A tryptophan on one of the target's helices marks this binding site, which also takes in strands and loops rich in nonpolar side chains. The target is a GNAT family protein from Pseudomonadota, and the binder is a 68-residue minibinder. All structures and binding outcomes here come from computation, not experiment.

Target sequence: MLYDSLPISDHELVELRPIVRSDIDRWYAYLSQPCVFEHTSWDLNSPEDLASHVLPLDGTSPEAMFRLAVSERASGLLVGTIGFHSVWPPDRRAELAYDLAPEIWGKGIGTHLVRLMVKWAHEHAGIARVQATVMPSNARSIAVLRNCGFEYEGLLRSYRVVRGRPGDFGMYSHIAGEP

Starting binder: SDEEEDAAAEQELKARLREAIANPLDPNTEHWLIVWSRWMRYFLAANGGDPDDLEEIRELIEEIAARQ

Modelled complex:
Amino acid sequence: MLYDSLPISDHELVELRPIVRSDIDRWYAYLSQPCVFEHTSWDLNSPEDLASHVLPLDGTSPEAMFRLAVSERASGLLVGTIGFHSVWPPDRRAELAYDLAPEIWGKGIGTHLVRLMVKWAHEHAGIARVQATVMPSNARSIAVLRNCGFEYEGLLRSYRVVRGRPGDFGMYSHIAGEP
Amino acid sequence: SDEEEDAAAEQELKARLREAIANPLDPNTEHWLIVWSRWMRYFLAANGGDPDDLEEIRELIEEIAARQ
Repeated sequence: MLYDSLPISDHELVELRPIVRSDIDRWYAYLSQPCVFEHTSWDLNSPEDLASHVLPLDGTSPEAMFRLAVSERASGLLVGTIGFHSVWPPDRRAELAYDLAPEIWGKGIGTHLVRLMVKWAHEHAGIARVQATVMPSNARSIAVLRNCGFEYEGLLRSYRVVRGRPGDFGMYSHIAGEP
Repeated sequence: SDEEEDAAAEQELKARLREAIANPLDPNTEHWLIVWSRWMRYFLAANGGDPDDLEEIRELIEEIAARQ
């Protein structure tokens, strides 16, 4: 077996684990805060809109996705999620997505976890291209991607409907072998 | 119920792995199936998955991985 490990955080404040059903209410609670969702495409009406993220989707389809809970070591509580969606194995491509609760912003945790997941994707999951789509107004996420060595590729005009209106997204990527 | 959904997910994963054993996929897709199936097994274990089913899933994953 040439690859054998799941992503493991060595950050002293957070660890990665599966999302469990008891995480959903807490996840919904912080995603519903305007400071969290206002620069994203999240459009949540109830905790049930998140329930499909508890178990990974079929990994052999173009819509394959999975997501880990970011768990605070001190409490065991979910304080974020990170994972991949739009996984396309024939072309070794996946899209990174993450969210963090406001109480852990500003501590370098986002940069640490994104760097970890990108390294894991390239070295252990056989992914050649990790991409991310981010609204231009999302300065926090853009800074994280830049700190992790993602390159800006261009603006995708009217790429996704955001709470009833089409929105523009910047495309960022990290290619296997890049620092 | 959650238990019924988890049991269905376990059986679906086993069926998918058995199909891939019988009908190999392209190398990149097989590689990803192994990665994703390990994650799925991990998720099922954390959410109360049946230990016997989880062990069978591990064995099926290893059978595919051995031909890589």

The binder's second helix runs from target Pro90, past Trp120 and Phe66, to Val20, while its first helix reaches target Arg21. Each variant mutates the current lead, initially the starting binder.

## Variant 1

What does H31Y do in the second helix?

Prediction: Predicted affinity falls sharply. Binder His31 only grazes target His124, Ala125 and Gly126. The larger tyrosine may not fit there, but the variant yields no reliable pose in which to check.

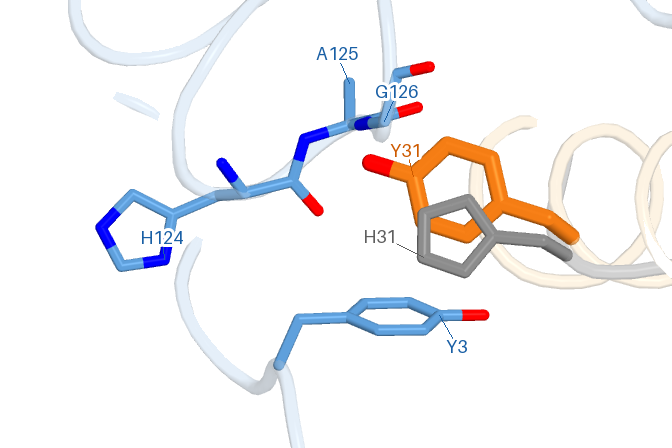
H31Y overlaid on the lead's pose near target His124 and Ala125, with the old side chain gray, the new one orange and target residues blue. These views use one predicted model apiece and draw its polar contacts as dashes; the discussion ignores those that don't recur across predictions.

## Variant 2

How does the extra carbon of V35L affect the complex?

Prediction: The variant ranks far lower. Binder Val35 rests against target Trp120 and Ala125, and with leucine the binder cannot be placed with confidence. The spot probably suits a compact nonpolar group.

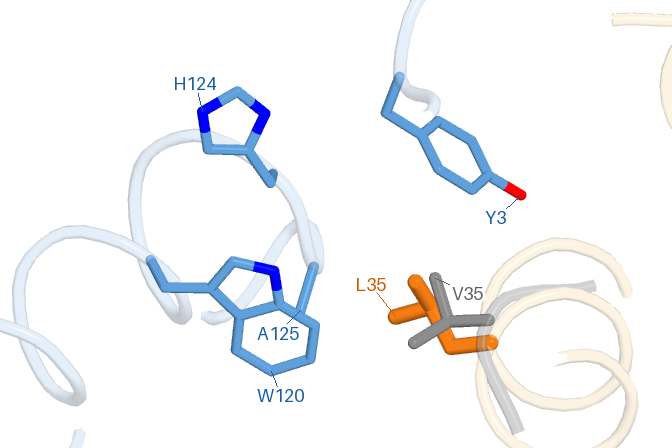
V35L overlaid on the lead's pose beside target Trp120 and Ala125.

## Variant 3

What follows when A46G removes a methyl group late in the second helix?

Prediction: The calculation strongly disfavors it. Binder Ala46 touches target Pro18, whereas the variant has no dependable pose. Glycine may both forfeit that contact and loosen the helix.

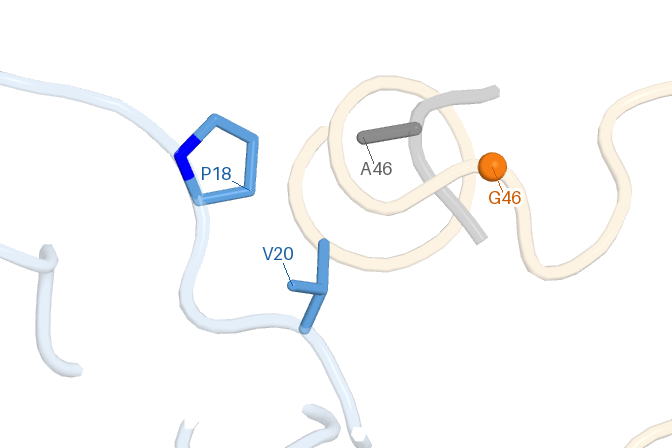
A46G overlaid on the lead's pose near target Pro18 and Val20.

## Variant 4

How does D6V, in the first helix, compare?

Prediction: It scores above the start and becomes the current lead. Binder Asp6 forms a salt bridge with target Arg21, while valine merely brushes target Leu55, and binder Phe43 loses target Val54. These contacts do not readily explain the gain.

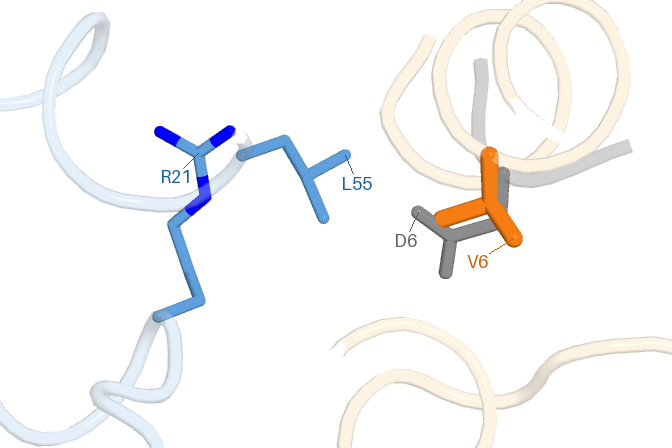
D6V with target Arg21 and Leu55.

## Variant 5

Does the charge reversal E12R matter?

Prediction: The ranking is essentially unchanged, so the current lead stays. Binder Glu12, in the first helix, has no steady partner, while arginine hydrogen-bonds to the backbone of target Leu57. Losses elsewhere, including binder Trp39 against target Pro7 and Trp120, may offset that bond.

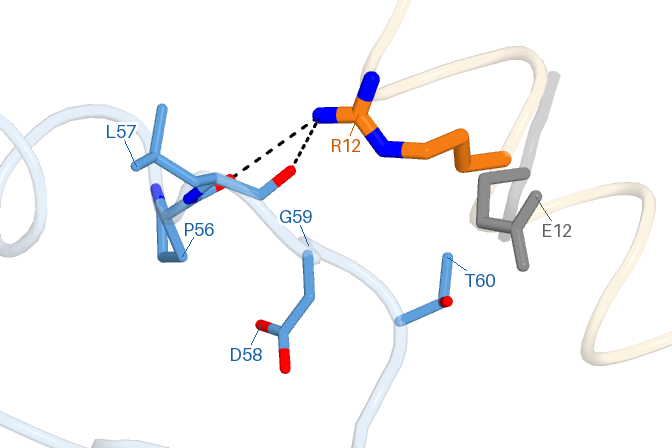
E12R beside target Leu57 and Asp58.

## Variant 6

Where does E12M+Y42A, with a mutation in each helix, rank?

Prediction: It ranks higher, and both mutations join D6V in the current lead. Binder Met12 gains a contact with target Asp58. Binder Tyr42 lies against target Leu6 and Pro18, whereas alanine meets target Tyr3. A smaller residue may let the helix settle differently, as binder Trp39 and Phe43 also change partners, but neither mutation can be credited alone.

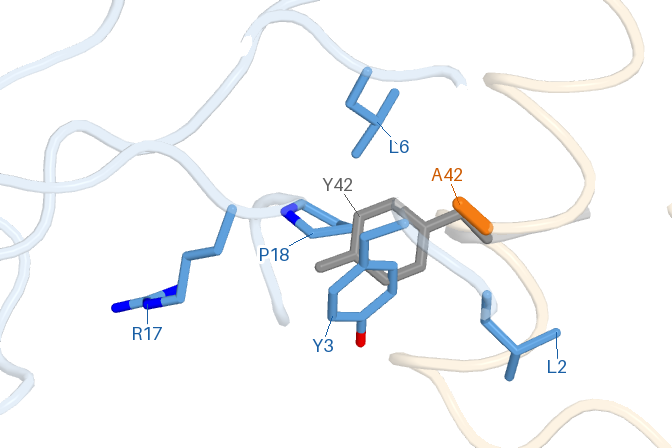
Y42A among target Tyr3, Leu6 and Pro18.

## Variant 7

What is the effect of the adjacent mutations R41N+A42I?

Prediction: Predicted affinity falls. Binder Arg41 skims target Leu2, and asparagine makes no lasting contact. Binder Ile42 meets target Leu6 instead of Tyr3. Renewed bulk at 42 could be responsible, as could asparagine's weak tendency to form helices.

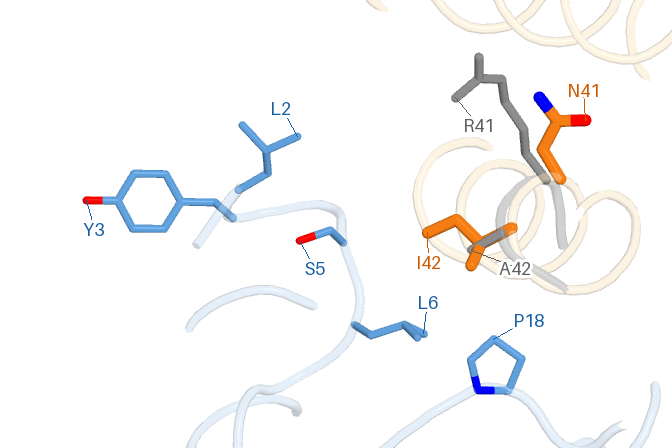
R41N+A42I with target Leu2, Tyr3 and Leu6.

## Variant 8

How does R38E+A42Q fare?

Prediction: It scores far below the current lead. Binder Arg38 and Ala42 contact target Ser5 and Tyr3 respectively, and no trustworthy pose emerges once both change. Glutamate might be repelled by target Asp4, or glutamine might crowd the loop.

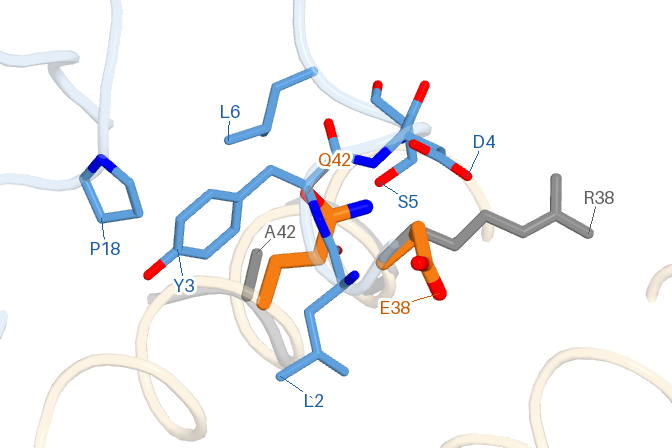
R38E+A42Q overlaid on the lead's pose near target Tyr3, Asp4 and Ser5.

## Variant 9

What does D26S change in the loop before the second helix?

Prediction: Predicted affinity holds about level, and the mutation is not kept. Binder Asp26 only just reaches target Pro90 and serine has no consistent contact, so little seems to depend on this charge.

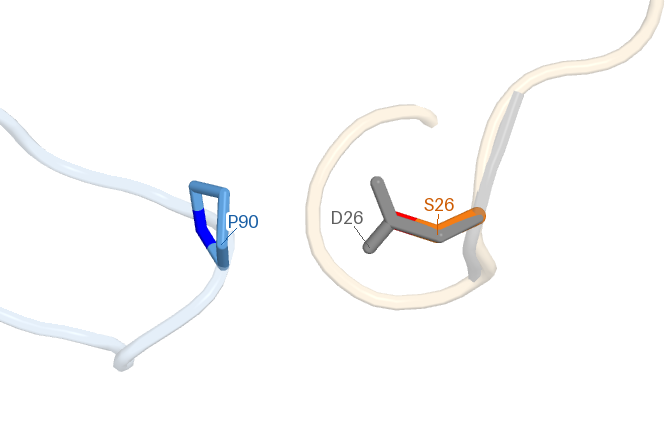
D26S near target Pro90.

## Variant 10

What happens when W36Y exchanges one aromatic side chain for another?

Prediction: The two score about alike, and tryptophan stays. Binder Trp36, midway along the second helix, lies against target Gly59. Tyrosine keeps that contact and adds a hydrogen bond to the same residue's backbone. Either flat ring apparently covers the glycine adequately.

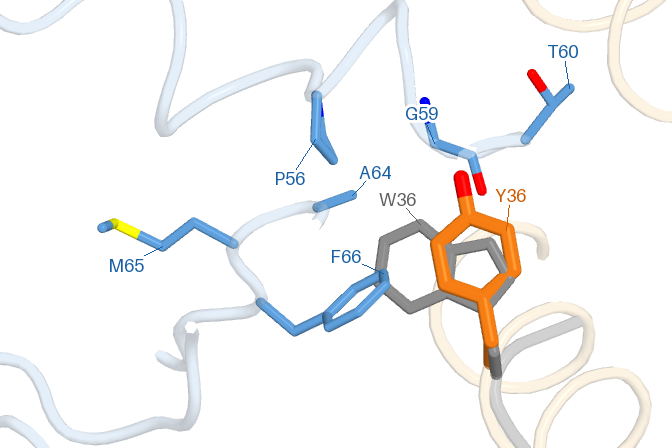
W36Y with target Gly59, Met65 and Phe66.

## Variant 11

How does the longer side chain of A46M perform?

Prediction: It is predicted to destabilize the complex greatly. Binder Met46 contacts target Tyr3 instead of Pro18. Binder Arg16 gains a salt bridge to target Asp58, but binder Asp2 and Trp39 lose their packing against target Arg21 and Arg67. Methionine seems to displace the binder, and together with the glycine result this suggests a space sized for alanine.

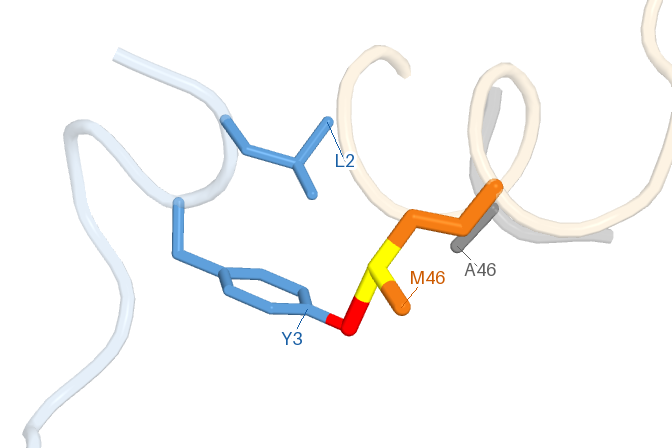
A46M near target Leu2 and Tyr3, with the old binder overlaid on the new pose.

## Variant 12

What does the calculation make of N28E+V35N?

Prediction: The pair is heavily disfavored. Binder Glu28 forms a salt bridge with target Arg92 but gives up asparagine's hydrogen bond to the backbone of target Pro90. Binder Asn35 bonds to the backbone of target His124 in place of valine's packing against target Trp120 and Ala125. Losing that nonpolar fit is a plausible cause, though the two effects cannot be separated.

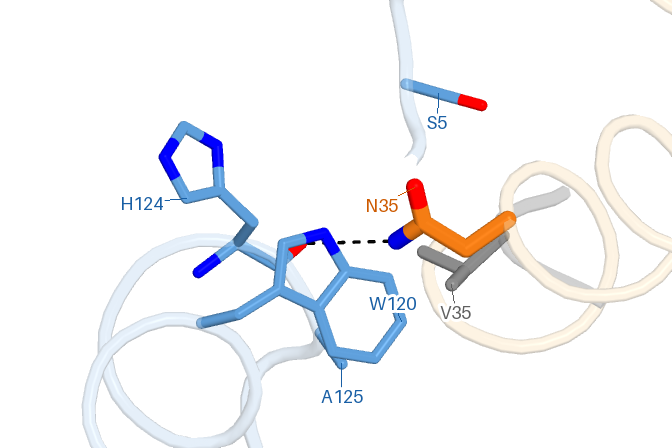
V35N beside target Trp120, His124 and Ala125.

## Variant 13

How does the branched side chain of W36I compare with a ring?

Prediction: Predicted affinity drops steeply. Binder Ile36 touches target Phe66 rather than Gly59, and binder Trp39 and Phe43 lose target Arg67 and Leu55. Since tyrosine is tolerated, the position probably needs a broad aromatic face, beyond simple hydrophobicity.

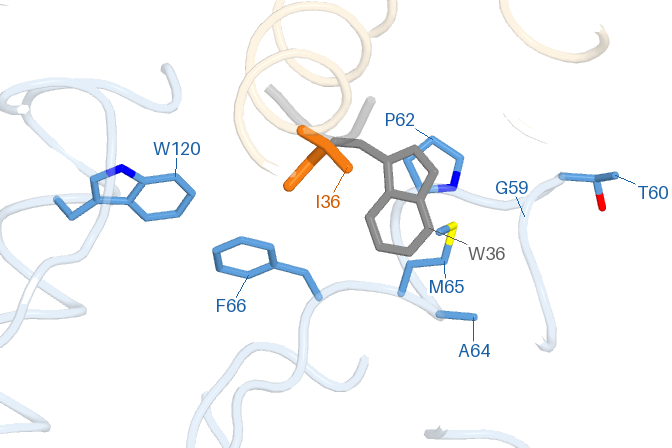
W36I with target Gly59 and Phe66.

## Variant 14

What results from combining F43E+A46M?

Prediction: The variant ranks much lower. Binder Phe43 sits against target Ile19, Val54, Leu55 and Pro56, whereas glutamate meets target Val20, and binder Met46 finds no stable partner. A charge may suit this nonpolar patch poorly, but A46M alone already carries a large penalty.

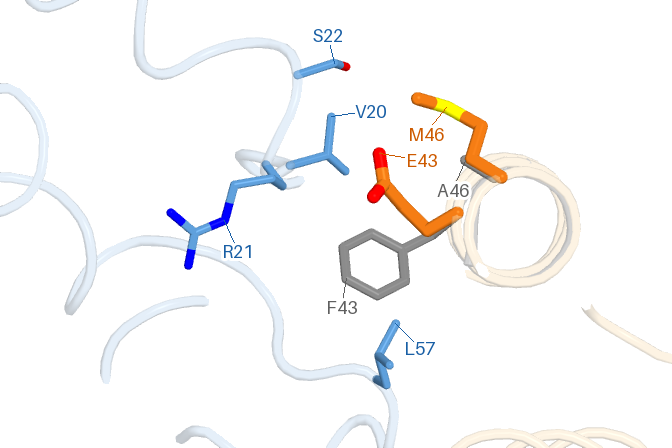
F43E+A46M near target Val20 and Arg21, with the old binder overlaid on the new pose.

## Variant 15

What does the smaller side chain of F43T bring?

Prediction: Predicted affinity rises, and F43T enters the current lead. Threonine only lightly touches target Pro18, Ile19, Val54 and Leu55, around the patch that phenylalanine occupies. Elsewhere, binder Arg16 gains a salt bridge with target Glu63, binder Trp32 hydrogen-bonds to that glutamate's backbone, and binder Thr29 meets target Pro89. Removing bulk may let the rest of the binder seat more closely.

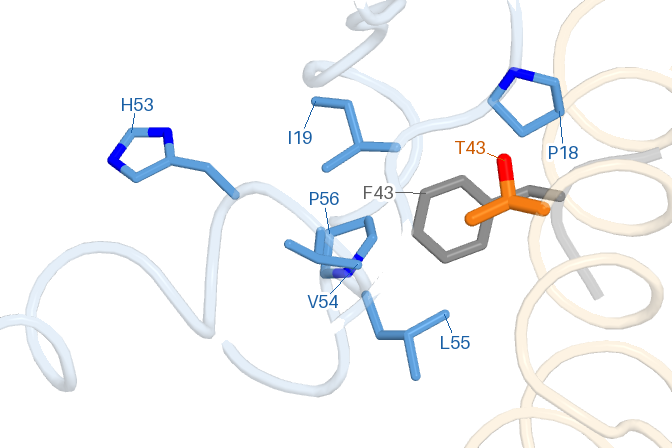
F43T among target Pro18, Ile19, Val54 and Leu55.

## Variant 16

How does N47M, late in the second helix, affect the ranking?

Prediction: It scores far below the current lead. Binder Asn47 hydrogen-bonds to the backbone of target Ile19 and Arg21 and rests on target Val20. Methionine lies against target Val54 and Leu55 instead. That packing apparently cannot replace an amide anchored to the backbone.

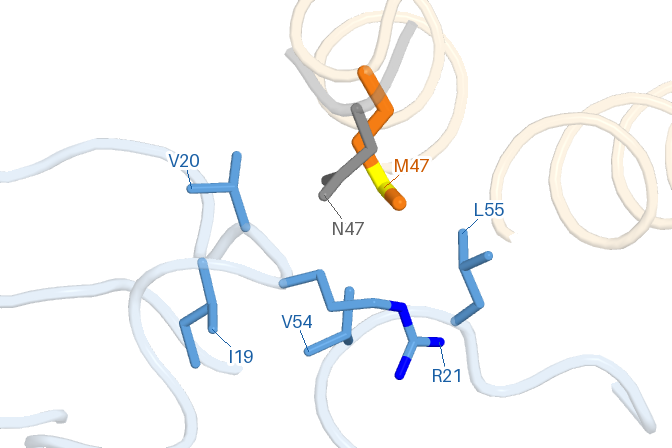
N47M with target Ile19, Arg21, Val54 and Leu55.

## What the predictions favor

The best design is variant 15, which carries D6V+E12M+Y42A+F43T, ranks far above the start and has a confidently predicted interface.

Final binder: SDEEEVAAAEQMLKARLREAIANPLDPNTEHWLIVWSRWMRATLAANGGDPDDLEEIRELIEEIAARQ

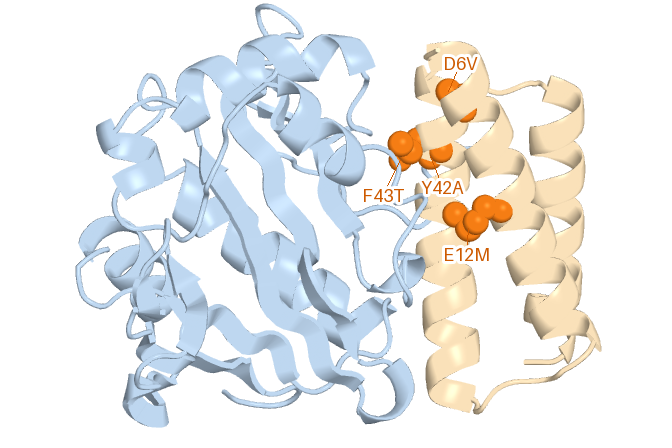
The final complex, with the target pale blue, the binder pale orange and side chains that differ from the start as orange spheres.

The predictions favor a binder whose second helix carries the interface. Binder Trp32 covers target Phe66, Val87 and Pro89, and binder Trp39 lies among target Leu6, Phe66 and Leu68, though neither tryptophan is varied here. The preferred binder side chains are a compact valine at 35 against target Trp120, an aromatic ring at 36, and alanine at 46 against target Pro18.

Hydrogen bonds to the target's backbone flank this core, from binder Asn28 and His31 at one end and Asn47 at the other. The calculation also prefers threonine to phenylalanine at binder position 43 and valine to aspartate at 6, while Met12 and Ala42 are supported only as a pair.

The binder substitutions to avoid, by these predictions, are tyrosine at 31, leucine at 35, isoleucine at 36, glycine or methionine at 46, and methionine at 47. Asparagine at 35, glutamate at 38 and larger residues at 42 are suspect too, although each is judged only alongside another change.